Design review of a nanobody against a bacterial XRE family transcriptional regulator

An exposed isoleucine on a helix was the most distinctive residue of the site on this target, a bacterial XRE family transcriptional regulator. All structures and binding effects described here were computed rather than measured, and they may be mistaken.

Target sequence: MNTRLSVIVGCNIKRHRKKLCLSQEKLAERAGLHRTYIGGVERGERNITLDSLQVIAIALNIAPTKLIMETNNV

Starting nanobody: DVQLVESGGGSVQAGGSLRLSCAASGKDFDNFAYGWFRQAPGKEREGVAAGYTWTDIKYYADSVKGRFTVSLDNAENTVYLQMNSLKPEDTALYYCAAARGAILNLLAPEKYDYWGQGTQVTVSS

Backbone model:
Amino acid sequence: MNTRLSVIVGCNIKRHRKKLCLSQEKLAERAGLHRTYIGGVERGERNITLDSLQVIAIALNIAPTKLIMETNNV
Amino acid sequence: DVQLVESGGGSVQAGGSLRLSCAASGKDFDNFAYGWFRQAPGKEREGVAAGYTWTDIKYYADSVKGRFTVSLDNAENTVYLQMNSLKPEDTALYYCAAARGAILNLLAPEKYDYWGQGTQVTVSS
Repeated sequence: MNTRLSVIVGCNIKRHRKKLCLSQEKLAERAGLHRTYIGGVERGERNITLDSLQVIAIALNIAPTKLIMETNNV
Repeated sequence: DVQLVESGGGSVQAGGSLRLSCAASGKDFDNFAYGWFRQAPGKEREGVAAGYTWTDIKYYADSVKGRFTVSLDNAENTVYLQMNSLKPEDTALYYCAAARGAILNLLAPEKYDYWGQGTQVTVSS
């Protein structure tokens, strides 16, 4: 693993959010979190909690493993 | 800002079927968790079946798995509970409930903000 896990998770959240055409505010609303929290997590600046990871995965309609795994595509 | 009205309750013999409906009225029935809950006399309200308006994933109590099916008609903003192979133990007042956004334990009644008035289901042996 060549990249910090927090950065990997943040990139994955941003990528999946953009695929759904959701703003950070809309994702936060669906996940029951603050927009500033979503922003910090996406930038890799926050240690995401497991509960937050789970509600974000629910909001994106994907398995949490999809947020943790390094992507083979950029 | 959401009102929920249940219907479809009644009396049925063990082994029978019933279909409950929950009509949701109000603005923007998007981004909601929805669920069916039940309460028998002298018991705590318990989660039965639940889902989200934006996913097809459903959650069920172990006691109803394989017998009950929850579904959502997005066009009608109506949540259904199909109850098959009913047992006397399923006798209870059934409630429809909703909450905005994701919930970590969808079958926990304390996480839901909006509640219907309930519809009675009685299963005789």

That isoleucine, target I58, touched the binder's Y52 and W54 in CDR2 and A102 in CDR3. Nearby, target R30 formed hydrogen bonds with binder N31 in CDR1 and, backbone to backbone, with A102. Every substitution was made in the binder, on the current lead, which at first was the starting nanobody.

The first mutant combined A102→L, I103→L and L104→F in CDR3, and the predicted effect on binding was strongly unfavorable. A102 had rested against target V55 and I58, I103 had grazed I58, and L104 had covered target D51, Q54 and V55. No reliable complex emerged. Larger side chains may have crowded this helix, though no single substitution could be blamed.

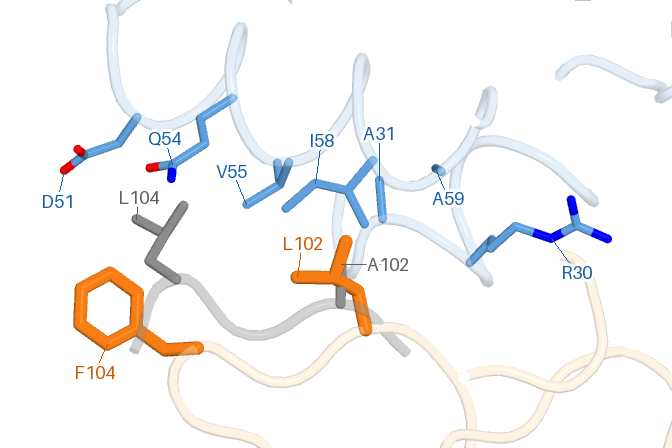
A102→L and L104→F near target D51, Q54, V55 and I58, with old side chains gray, new ones orange and target residues blue. Dashes in these pictures mark polar contacts in a single prediction; the text goes by what most predictions agree on, which may be fewer bonds.

With Y52→G, W54→Y and G101→R, the binder was predicted to be far looser than the current lead. W54 had spanned target R30, I58 and A59 and hydrogen-bonded to the I58 backbone. Shrinking it and removing the Y52 ring probably uncovered that hydrophobic patch, although the mutant could not be placed with confidence.

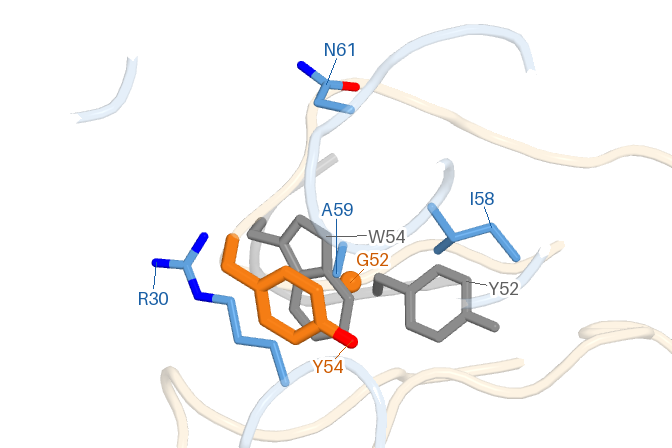
W54→Y and Y52→G beside target R30, I58, A59 and N61.

For N31→E with G101→Y, there was reason to expect much weaker binding. N31 had hydrogen-bonded to target R30, and G101 in CDR3 had skimmed target E29 and R30. The mutant's placement was uncertain, but glutamate might have been repelled by E29, or tyrosine might not have fitted where glycine had.

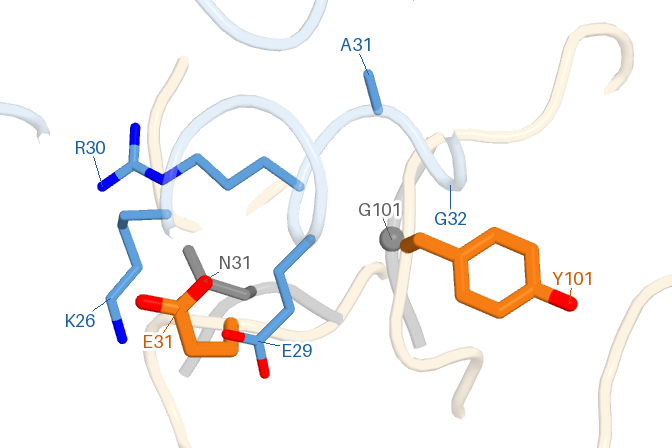
N31→E and G101→Y near target K26, E29, R30 and G32.

W54→G with L104→I gave a large loss of predicted affinity. Glycine removed the indole that had lain across target R30, I58 and A59, while isoleucine moved a branch point next to the backbone opposite target V55. Either could have spoiled the fit, and no dependable binding mode remained.

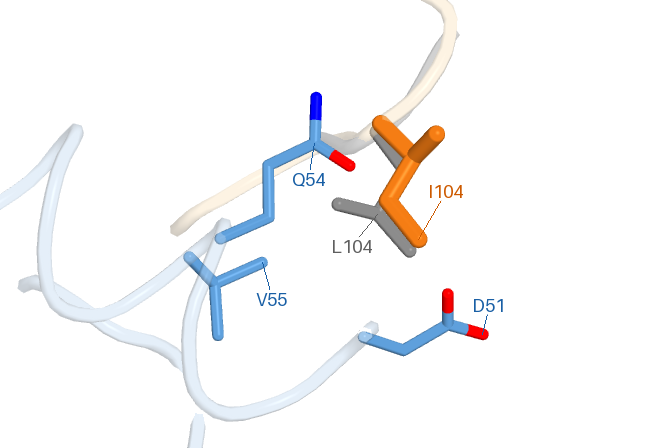
L104→I laid onto the earlier design's pose, with target D51, Q54 and V55.

The computed effect of Y52→K with W54→D was highly unfavorable. Both aromatic rings against target I58 gave way to charged groups, and the complex became ill-defined. Burying charges on a hydrophobic side chain costs them their hydration, which plausibly contributed.

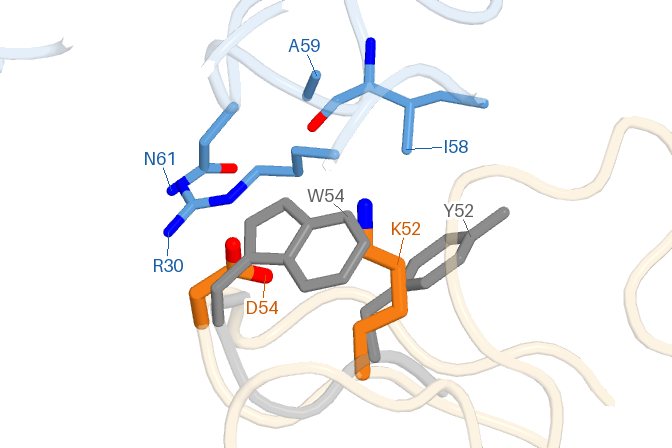
W54→D and Y52→K laid onto the earlier design's pose, with target R30, I58 and A59.

Y52→R, W54→V and T55→L made a binder modelled as much looser than the current lead. T55 had leaned on target N61, beside the rings covering target I58. The new residues had no trustworthy placement. Valine kept position 54 hydrophobic but presumably lacked the reach of tryptophan, and its side chain could not donate a hydrogen bond.

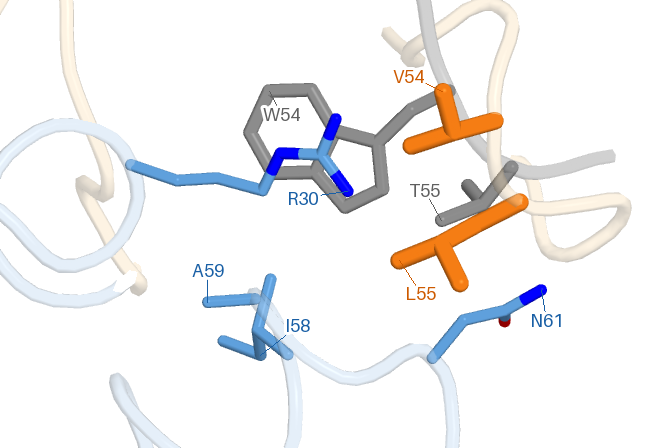
W54→V and T55→L laid onto the earlier design's pose, with target R30, I58 and N61.

N105→G with D113→G gave reason to expect stronger binding, and this mutant became the current lead. Neither CDR3 position touched the target consistently before or after, so their contacts did not explain the gain. Glycine may have let the loop settle more comfortably. In this lead, binder W54 also hydrogen-bonded to the backbone of target A59.

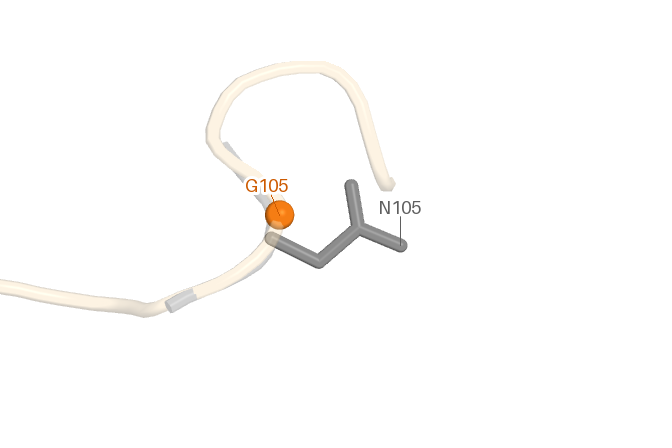
N105→G, with no target residue close enough to be drawn.

N31→R with G101→R brought a steep drop in predicted affinity. R31 traded the hydrogen bond to target R30 for a salt bridge with target E29, but approached the like charge of target K26. Binder R101 met target G32, and binder R100 also paired with E29. Meanwhile, W54 lost its packing on target I58 and its hydrogen bond to target A59. The new salt bridges apparently could not offset the repulsion and the disturbed hydrophobic center.

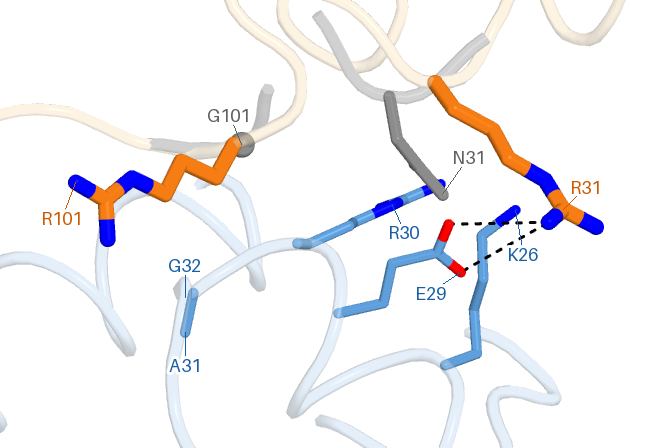
N31→R and G101→R near target K26, E29, R30 and G32.

Y52→V with L104→Y had a markedly unfavorable effect on modelled binding. Valine probably fell short of target I58, which Y52 had reached, and tyrosine may have been too bulky for leucine's place against target D51, Q54 and V55. No convincing complex was available to separate these explanations.

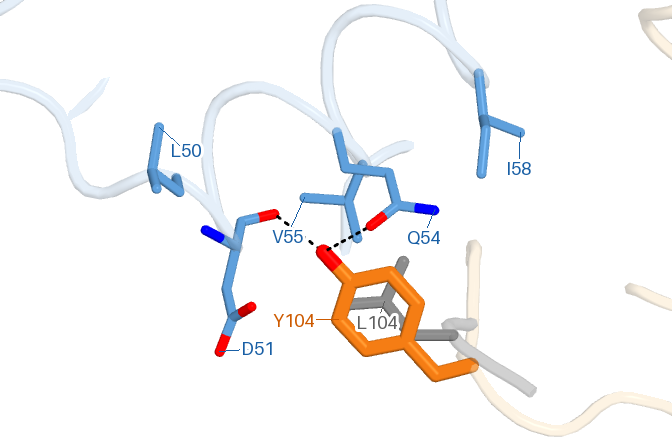
L104→Y beside target L50, D51, Q54, V55 and I58.

The mutant carrying D30→Y, I103→V and L104→G was expected to bind far more loosely than the current lead. D30 in CDR1 had only brushed target K26 and R30, and I103 was similarly peripheral. Losing the leucine against target V55 therefore seemed the likeliest cause, although the mutant's position was unresolved.

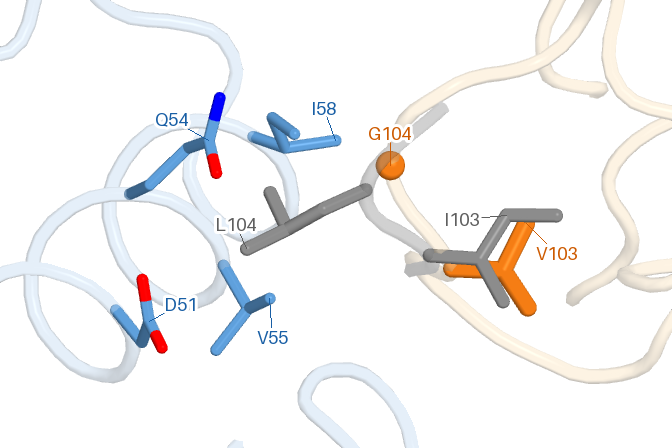
L104→G and I103→V near target D51, Q54, V55 and I58.

With D30→L, N31→F and L104→N, much weaker binding was to be expected. Phenylalanine lacked the amide of N31, which had hydrogen-bonded to target R30, and asparagine offered a polar group where leucine had met target V55. Both mismatches could have contributed to the absence of a well-defined complex.

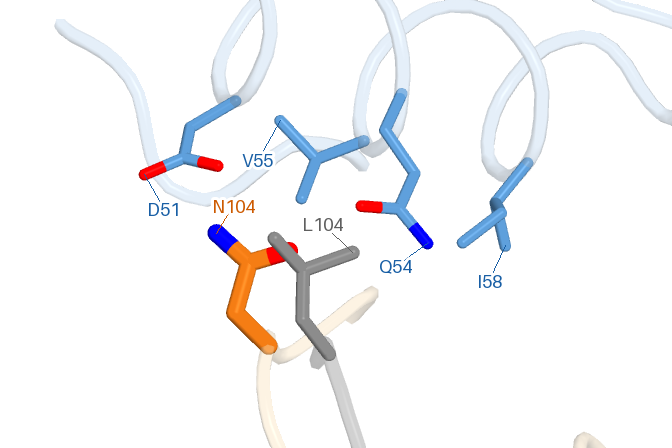
L104→N beside target D51, Q54, V55 and I58.

W54→Y, A102→K and L104→I produced a large predicted affinity loss. Lysine put a long, charged chain where alanine had nestled against target V55 and I58, and the binder found no clear seat. The other two substitutions looked conservative, but neither was tested alone, so neither could be assumed harmless.

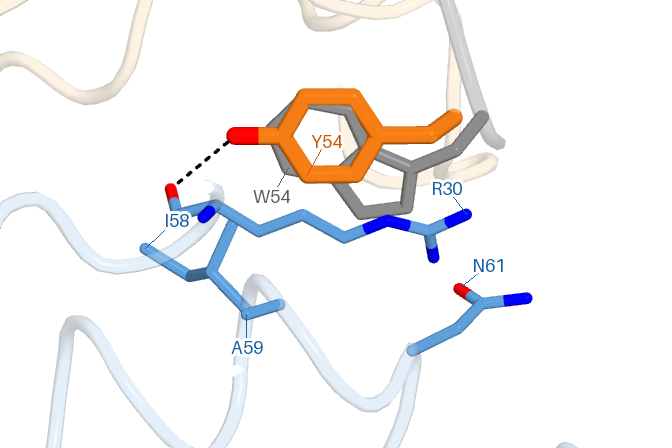
W54→Y near target R30, I58, A59 and N61.

For W54→Y, T55→F and I57→N in CDR2, the predicted effect was severely unfavorable. T55 had contacted target N61, which I57 had scarcely reached, and the new contacts could not be assigned. Every mutant with tyrosine at position 54 had now fared badly, suggesting that an aromatic ring alone did not reproduce tryptophan's fit over target I58.

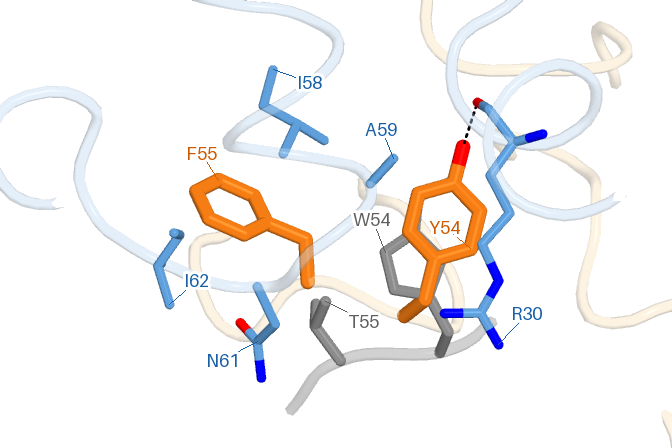
W54→Y and T55→F beside target R30, I58, N61 and I62.

N31→S, W54→D and G101→L left the binder far looser than the current lead in the prediction. Aspartate could hardly cover target I58 and A59 as tryptophan had, and leucine added bulk near target E29 and R30. With no credible bound arrangement, the part played by serine remained unknown.

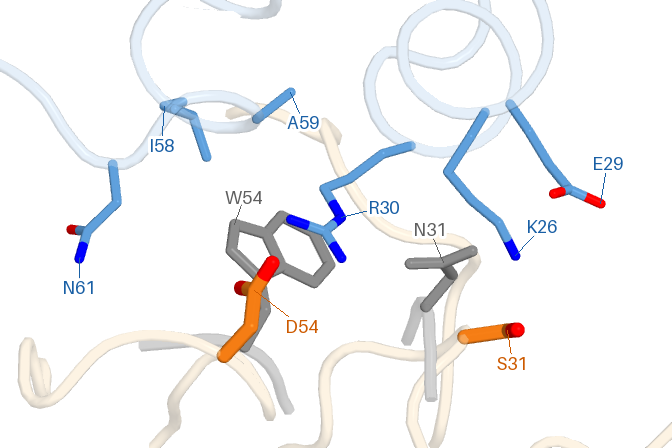
W54→D and N31→S laid onto the earlier design's pose, with target E29, R30, I58 and A59.

T55→I with I57→T was expected to strengthen binding, and both substitutions joined the current lead. I55 kept the contact with target N61 and also reached target I58, while T57 lost the faint touch that I57 had made on N61. Elsewhere, binder N31 settled against target R30. Wider hydrophobic coverage of I58 was a plausible cause, though the two substitutions were not separated.

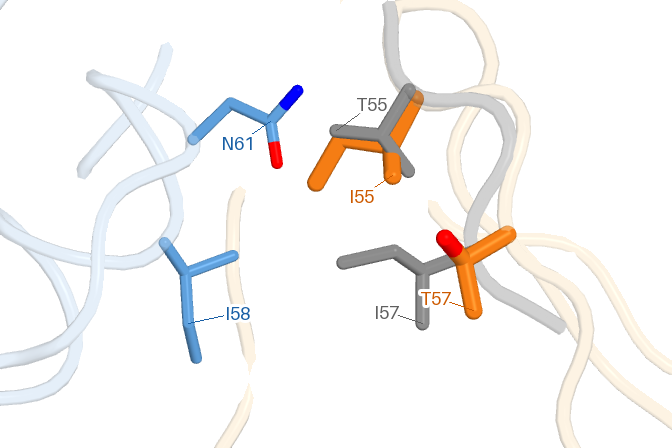
T55→I and I57→T beside target I58 and N61.

D28→T, N31→S and A108→R yielded a gain in predicted affinity and were carried forward. S31 gave up the hydrogen bond to target R30 but lay against both E29 and R30, and binder D30 gained a salt bridge with target K26. Positions 28 in CDR1 and 108 in CDR3 made no lasting target contact before or after. The smaller serine may have let CDR1 approach more closely, but the credit belonged to the set.

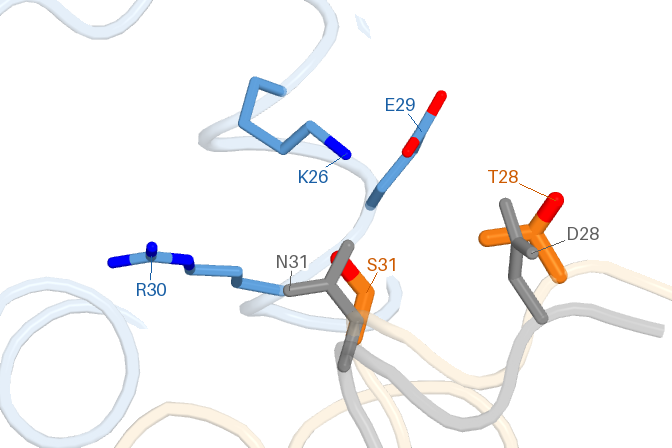
N31→S and D28→T near target K26, E29 and R30.

The modelled effect of Y52→F with I55→P was strongly unfavorable, and the current lead stood. Both original residues had touched target I58, and the mutant could not be reliably positioned. Proline may have distorted CDR2 next to W54, though a role for the lost tyrosine hydroxyl could not be excluded.

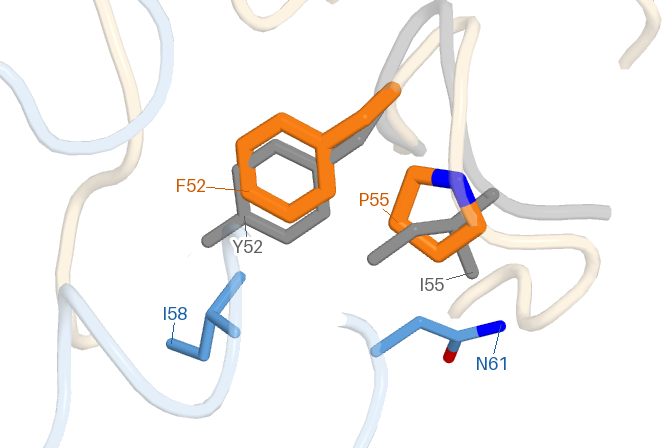
I55→P and Y52→F beside target I58 and N61.

The best design overall carried D28→T, N31→S, T55→I, I57→T, N105→G, A108→R and D113→G. It was predicted to bind far better than the starting nanobody, through a confidently modelled interface.

Final sequence: DVQLVESGGGSVQAGGSLRLSCAASGKTFDSFAYGWFRQAPGKEREGVAAGYTWIDTKYYADSVKGRFTVSLDNAENTVYLQMNSLKPEDTALYYCAAARGAILGLLRPEKYGYWGQGTQVTVSS

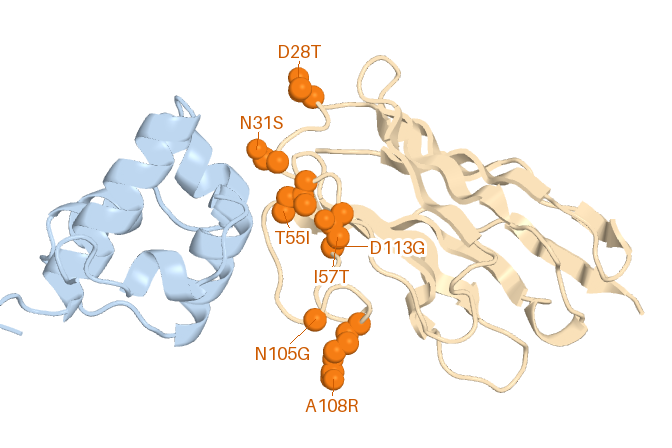
The final complex, with the target pale blue, the binder pale orange and side chains that differ from the start as orange spheres.

The predictions favored a binder that enclosed target I58 and V55 with closely fitting hydrophobic groups. That meant tyrosine at binder position 52, tryptophan at 54 with its hydrogen bonding to the target backbone, isoleucine at 55, a small alanine at 102 and leucine at 104. Every mutant that altered Y52, W54, A102 or L104 fared far worse, although each carried other substitutions too. At the polar edge, the favored arrangement was a small serine at binder position 31 against target E29 and R30, with binder D30 paired to target K26. The predictions argued against replacing binder G101 with anything bulky, putting charges against the hydrophobic patch, placing proline at binder position 55, or gaining peripheral salt bridges at the expense of the tryptophan's hold on target I58.